Engineer: The site on this target, a NodB homology domain-containing protein from Chloroflexota, mixes acidic and basic side chains with exposed leucines and aromatic rings. How does a binder cover the greasy parts while giving the polar groups partners to replace their water?

The target sequence is: MSNFRVALTFDAEHPDRPHHLVGSEDRLRETLGSLNVHGTFFVQGRWAEAFPDQARRIADDGHLIGNHSHYHAKMHLLTEAGLMEDIKTAAGAIETICKRDPAPWFRSPFGAGAKDPRVRAALEQLGYKQVLWSASGDDWDHRETAQHMEDAAVASTLAHGDGAILLFHTWPSYTHEKISRIVARLREEGATFVTVDQLEPEEIPENFGEVDW

The starting design, a 71-residue minibinder, is: MKKEEVLEKAIKFNKETLKDKRLDSYKEQYDFISKLFSENDELTESEKFKIIEIVFSGVELDEEKAKKEVF

Analyst: Every structure and binding outcome here comes from computation, not measurement. The binder's second helix lies against target Pro15, Asp16 and Arg46, and its third reaches Phe110. The following loop runs along target Leu77 to Thr79, and the fourth helix meets Lys74 and His76. Each trial is compared with the best so far, the working design.

Engineer: Trial 1 changes binder leucine 18 to valine and glutamine 29 to glutamate. Leu18 has no steady target contact, while Gln29 hydrogen-bonds to target Arg46. What happens?

Analyst: It ranks better, and both mutations enter the working design. Glu29 forms a salt bridge with Arg46, while Val18 stays off the interface. Giving the arginine a charged partner is the likely benefit, though the mutations are not separated.

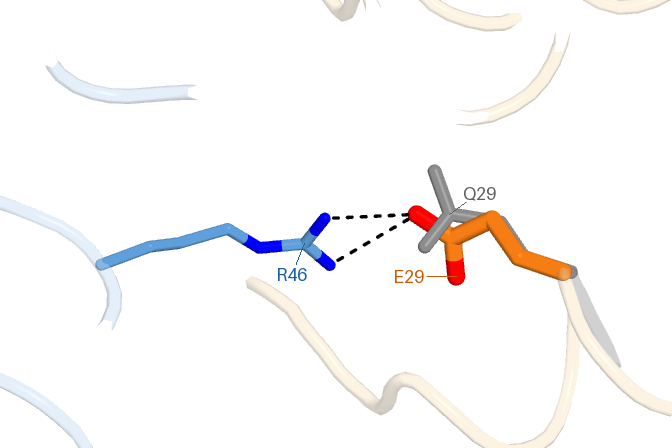
Glutamine 29 to glutamate beside target Arg46, with the old side chain gray, the new one orange and target residues blue. The close-ups each come from a single predicted structure, whose polar contacts are dashed; the text goes by what most predictions agree on, which may be fewer bonds.

Engineer: Trial 2 takes aspartate 24 to valine and glutamate 53 to asparagine. Asp24 sits in a loop without a steady contact. Glu53, in the third helix, packs against target Phe110 and Lys74, forming a salt bridge with the lysine.

Analyst: Predicted binding improves, so both are kept. The Val24 backbone hydrogen-bonds to target Arg46, and Asn53 bonds to the backbone of target His72. These bonds may outweigh the lost salt bridge and some lost contact between the binder's tyrosines and target Asp16.

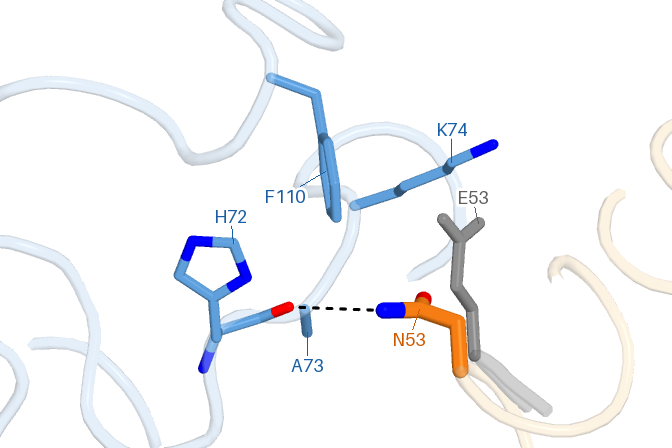
Glutamate 53 to asparagine, with target His72, Ala73, Lys74 and Phe110.

Engineer: In trial 3, phenylalanine 56 goes to histidine and valine 59 to glutamine. Phe56 grazes target Asp16, Arg46 and Tyr71. Val59 nestles among target Tyr71, Leu78, Gly82, Glu85 and Asp86.

Analyst: This ranks worse and is dropped. His56 only brushes Arg46 and Tyr71, while Gln59 keeps valine's neighbours. The contacts explain little, though a longer, polar side chain may suit that pocket less well.

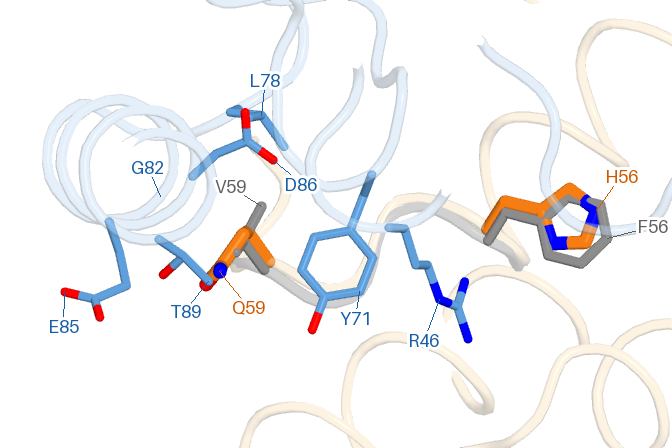
Valine 59 to glutamine and phenylalanine 56 to histidine, with target Arg46, Tyr71, Leu78, Glu85 and Asp86.

Engineer: What about trial 4, glycine 58 to phenylalanine and glutamate 60 to phenylalanine? Both are loop residues. Gly58 lightly touches target Tyr71, and Glu60 holds target Thr79 through backbone and side-chain hydrogen bonds.

Analyst: Predicted binding is greatly reduced, and neither stays. Phe58 packs against Tyr71 and Phe60 retains the backbone bonds, but the side-chain bond to Thr79 disappears. That loss may matter, as may removing a glycine that lets the loop turn.

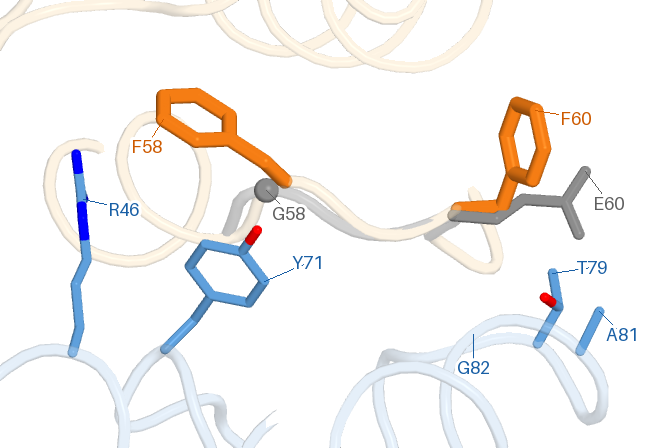
Glutamate 60 to phenylalanine and glycine 58 to phenylalanine, with target Tyr71, Thr79, Ala81 and Gly82.

Engineer: Trial 5 pairs tyrosine 26 to arginine with leucine 61 to phenylalanine. Tyr26, in the second helix, lies against target Pro15 and Arg46 and hydrogen-bonds to the arginine. Loop residue Leu61 rests on target Leu77.

Analyst: The pair ranks far worse and is discarded. There is no reliable bound structure to read contacts from. Replacing a ring with a positive charge beside Arg46 could be repulsive, but Phe61 might also contribute.

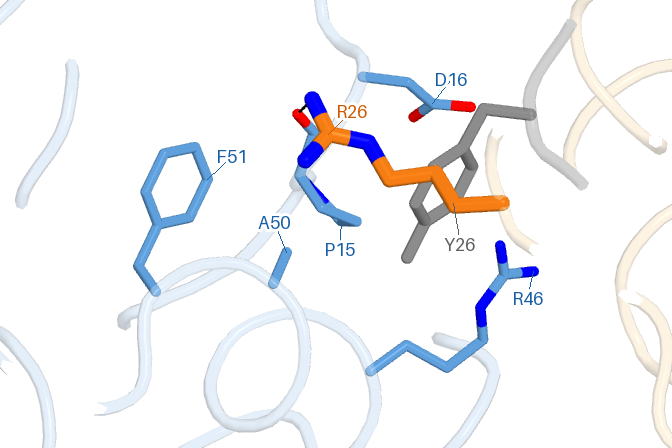
Tyrosine 26 to arginine, with target Pro15, Asp16, Arg46, Ala50 and Phe51.

Engineer: Trial 6 combines tyrosine 26 to arginine, glutamate 60 to aspartate and leucine 61 to methionine. The original residues meet target Pro15 and Arg46, Thr79, and Leu77, respectively.

Analyst: It too ranks far worse, leaving the working design as it is, and the binder's placement is uncertain. Arg26 is common to both trials, which makes it a suspect without isolating it. Aspartate may also be too short to reproduce glutamate's bond to Thr79.

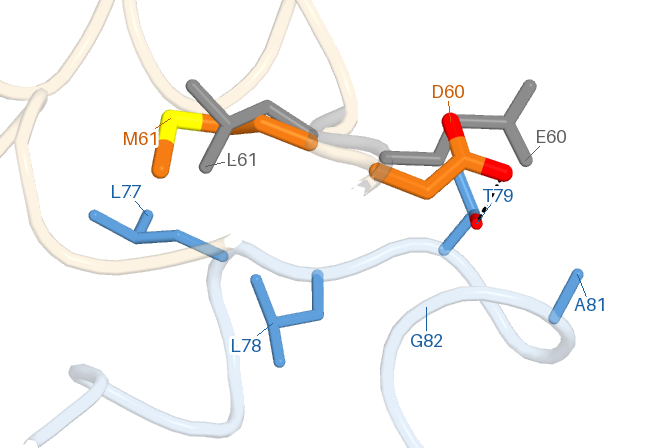
Glutamate 60 to aspartate and leucine 61 to methionine, with target Leu77, Leu78 and Thr79.

Engineer: Trial 7 changes valine 59 to isoleucine, glutamate 60 to lysine and aspartate 62 to asparagine. Val59 occupies the pocket by target Tyr71, Glu60 bonds to Thr79, and Asp62 pairs backbone to backbone with Leu77.

Analyst: Predicted binding falls sharply, with no trustworthy arrangement of the complex, so none is kept. Isoleucine adds bulk to the pocket, and lysine cannot accept a side-chain hydrogen bond as glutamate does. Either might unsettle the loop.

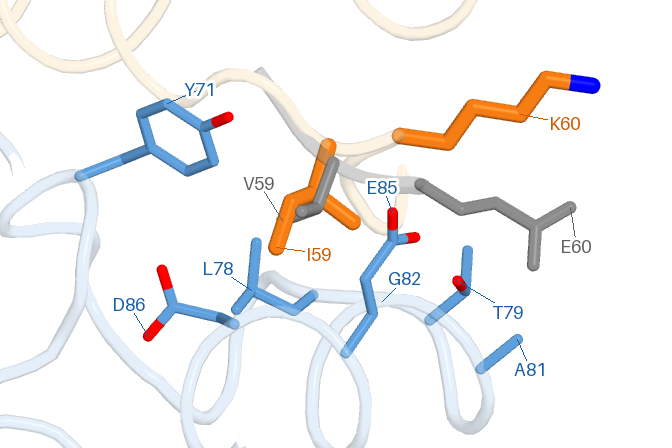
Valine 59 to isoleucine and glutamate 60 to lysine, with target Tyr71, Leu78, Thr79, Glu85 and Asp86.

Engineer: Trial 8 is tyrosine 30 to lysine with phenylalanine 56 to leucine. Tyr30 packs against target Asp16 and hydrogen-bonds to it, while Phe56 skims Asp16, Arg46 and Tyr71.

Analyst: The result ranks far worse and is set aside. Neither new residue holds a steady target contact, so lysine finds no lasting salt bridge with Asp16. New packing appears elsewhere, but binder Glu60 loses a backbone bond to Thr79. Removing both rings may shift how the binder sits.

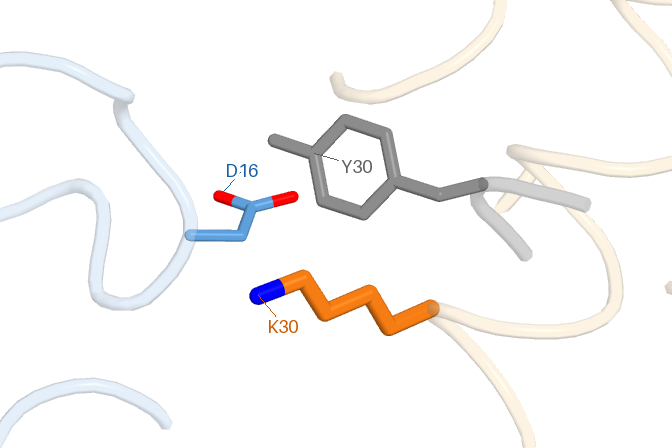
Tyrosine 30 to lysine beside target Asp16.

Engineer: For trial 9, valine 59 goes to tryptophan and lysine 65 to tyrosine. Val59 sits between target Tyr71, Leu78 and the helix carrying Gly82. Lys65, in the fourth helix, forms a salt bridge with target Asp116 but lies near the like-charged Arg118.

Analyst: Predicted binding is much reduced, and both are dropped. No bound position emerges with confidence. Tryptophan is probably too large for valine's space, and tyrosine cannot keep the salt bridge.

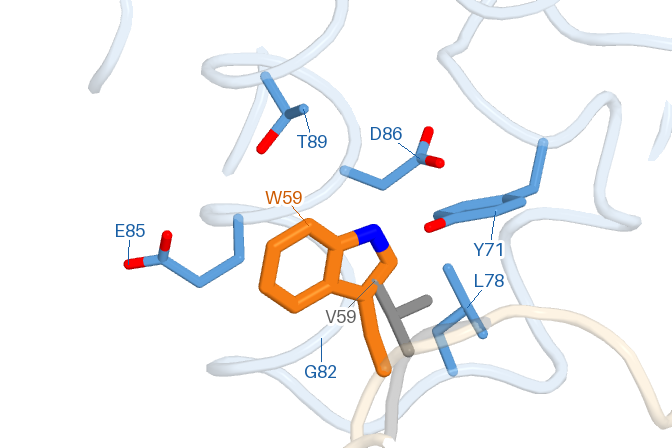
Valine 59 to tryptophan, with target Tyr71, Leu78, Gly82, Glu85, Asp86 and Thr89.

Engineer: Trial 10 returns glutamate 29 to glutamine and changes valine 59 to threonine. Glu29 has the salt bridge with target Arg46, and Val59 has its usual pocket.

Analyst: It ranks worse, so Glu29 and Val59 remain. Gln29 makes a neutral hydrogen bond to Arg46. Thr59 bonds to target Glu85 and the Gly82 backbone but stops packing against Glu85 and Asp86. Those new bonds apparently cannot repay the lost charge pair, the lost packing, or both.

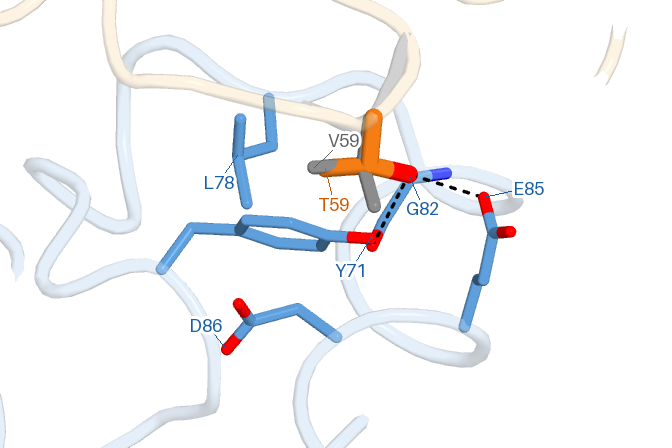
Valine 59 to threonine, with target Tyr71, Leu78, Gly82, Glu85 and Asp86.

Engineer: Trial 11 makes three loop mutations: leucine 23 to lysine, asparagine 40 to alanine and serine 57 to threonine. Only Ser57 reaches the target, brushing Tyr71 and Ala73.

Analyst: Predicted binding is improved, and all three join the working design. Thr57 adds a light touch on target Leu78, and binder Tyr26 now packs against target His14. Lys23 and Ala40 make no steady contact. Such small differences do not clearly explain the gain.

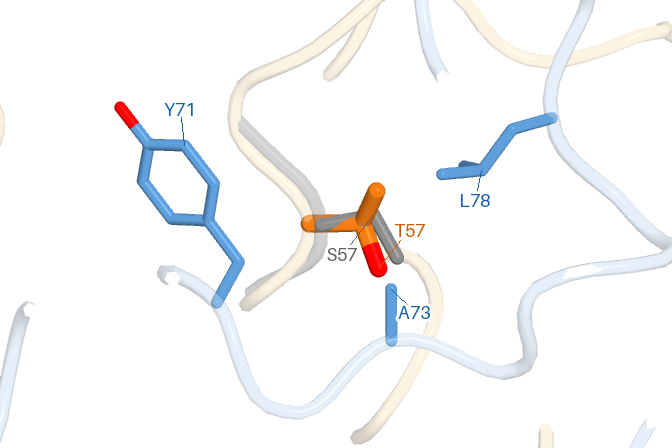
Serine 57 to threonine, with target Tyr71, Ala73 and Leu78.

Engineer: In trial 12, asparagine 53 goes back to glutamate and glutamate 60 to asparagine. Asn53 bonds to the target's His72 backbone, and Glu60 to Thr79.

Analyst: This combination ranks worse and is not retained. Glu53 recovers the Lys74 salt bridge and Phe110 packing but gives up His72. Asn60 keeps the backbone bonds to Thr79 without the side-chain bond. Either missing hydrogen bond could account for the decline.

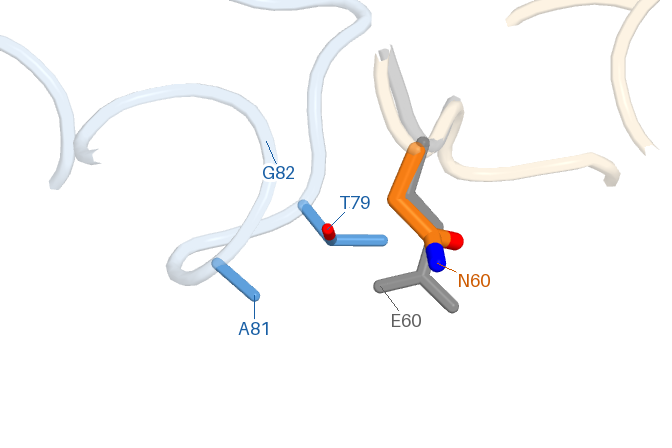
Glutamate 60 to asparagine, with target Thr79, Ala81 and Gly82.

Engineer: Trial 13 tries tyrosine 30 to isoleucine and aspartate 62 to leucine. Tyr30 now just grazes target Pro15, and Asp62 has its backbone bond to target Leu77.

Analyst: Predicted binding is essentially unchanged, so the working design stands. Ile30 brushes target Asp16. Leu62 preserves the backbone bond and adds packing along Leu77 to Thr79, without a net gain. Position 62 may matter mainly for its backbone, and a ring at 30 seems dispensable here.

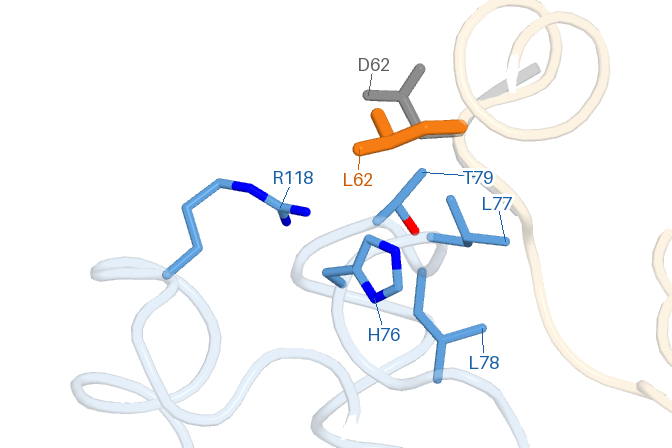
Aspartate 62 to leucine, with target His76, Leu77, Leu78, Thr79 and Arg118.

Engineer: Trial 14 has valine 24 to isoleucine and phenylalanine 49 to leucine. The Val24 backbone bonds to target Arg46. Phe49, in the third helix, lightly meets target Asp16 and Arg17.

Analyst: The two designs rank about level, and the mutations are not adopted. Ile24 makes the same backbone bond, while Leu49 has no steady contact. Probably neither original side chain supplies much that a similar hydrophobic one cannot.

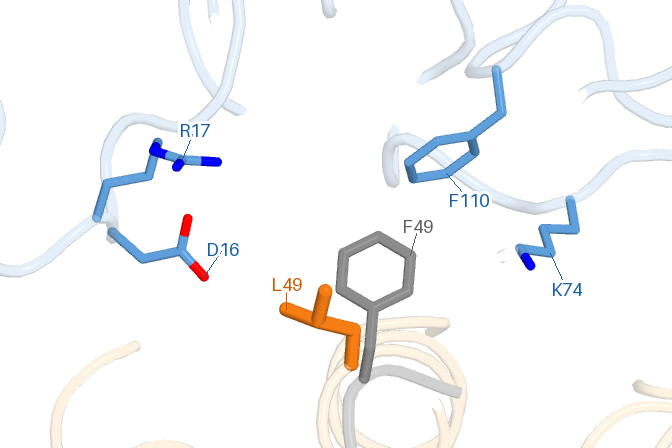
Phenylalanine 49 to leucine, with target Asp16, Arg17, Lys74 and Phe110.

Engineer: Trial 15 changes lysine 21 to glycine, glutamate 45 to aspartate and phenylalanine 49 to lysine. Of these, only Phe49 touches the target, faintly, at Asp16 and Arg17.

Analyst: Predicted binding is reduced, and all are dropped. Lys49 just reaches target Trp213, and the others remain off the interface. Binder Asn53 loses its His72 bond and Phe56 its Asp16 packing, suggesting that the third helix sits differently.

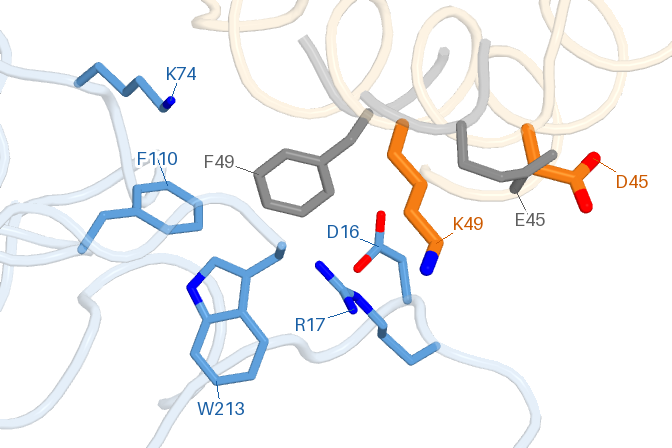
Phenylalanine 49 to lysine and glutamate 45 to aspartate, with target Asp16, Arg17, Lys74, Phe110 and Trp213.

Engineer: Trial 16 couples phenylalanine 56 to leucine with threonine 57 to arginine. Phe56 currently packs against target Asp16, and Thr57 skims target Tyr71, Ala73 and Leu78.

Analyst: It ranks far worse, and neither is carried forward. Leu56 only grazes Asp16, Arg46 and Tyr71, while Arg57 packs against Ala73 without finding a charge partner. Arginine may fit poorly there, although Leu56 also features in trial 8's large decline.

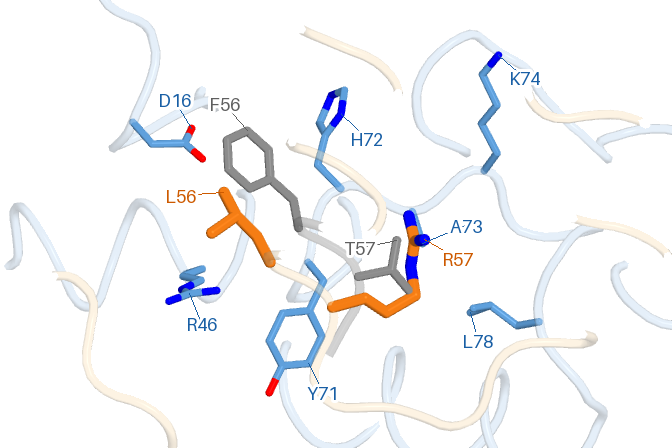
Threonine 57 to arginine and phenylalanine 56 to leucine, with target Asp16, Arg46, Tyr71, Ala73 and Leu78.

Engineer: And trial 17, phenylalanine 56 to glutamate with leucine 61 to isoleucine? Phe56 rests on target Asp16, and Leu61 on target Leu77.

Analyst: There is little change in predicted binding, and the working design stays. Glu56 brushes Arg46 and Tyr71, and Ile61 lightly touches Leu77 to Thr79. Position 56 therefore seems not to require a ring, so its loss alone is unlikely to explain the declines with histidine or leucine.

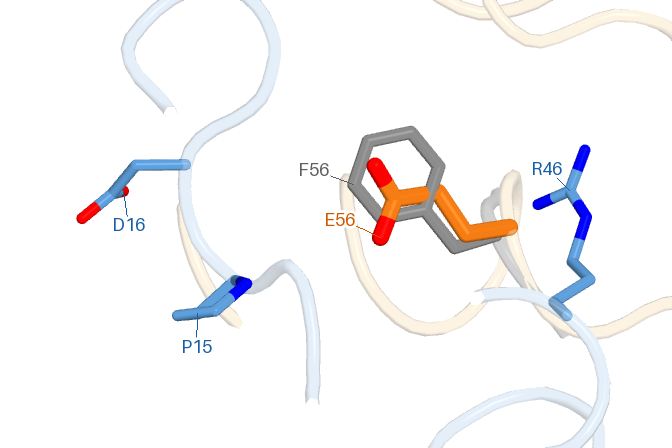
Phenylalanine 56 to glutamate, with target Pro15, Asp16 and Arg46.

Engineer: Trial 18 brings valine 24 to tyrosine, asparagine 53 to isoleucine and glutamate 60 to phenylalanine. The existing residues hydrogen-bond to target Arg46, His72 and Thr79, respectively.

Analyst: The set ranks far worse and is discarded. Tyr24 keeps the backbone bond. Ile53 trades the His72 bond for packing against target Lys74 and Phe110, and Phe60 again lacks the side-chain bond to Thr79. Hydrophobic contact seems a poor substitute for these polar links.

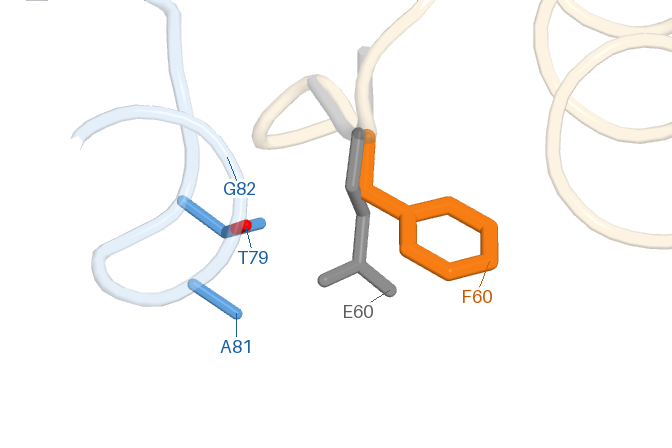
Glutamate 60 to phenylalanine, with target Thr79, Ala81 and Gly82.

Engineer: Which design is best overall?

Analyst: The one from trial 11, which ranks far better than the start and has a confidently predicted interface. It carries Val18, Lys23, Val24, Glu29, Ala40, Asn53 and Thr57.

Its sequence is: MKKEEVLEKAIKFNKETVKDKRKVSYKEEYDFISKLFSEADELTESEKFKIINIVFTGVELDEEKAKKEVF

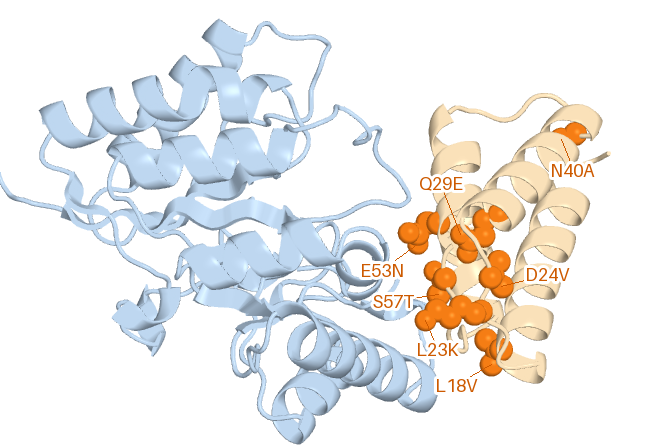
The final complex, with the target pale blue, the binder pale orange and side chains that differ from the start as orange spheres.

Engineer: So what does this target want from a binder?

Analyst: The predictions favor surrounding target Arg46 with a ring at binder position 26, a carboxylate at 29 and a backbone hydrogen bond from 24. They favor asparagine at 53 for the His72 backbone, a compact valine at 59 beside Tyr71 and Leu78, and glutamate at 60 for Thr79. An aliphatic side chain at 61 and the backbone of 62 hold target Leu77. Binder Glu69, never varied, pairs with target Lys74 and His76.

Positions 30, 49 and 62 appear to accept aliphatic replacements. The predictions argue against arginine at 26 or 57, leucine at 56, larger or polar residues at 59, and giving up the side-chain hydrogen bonds at 53 and 60. Since every trial combines mutations, each single-position preference remains an inference.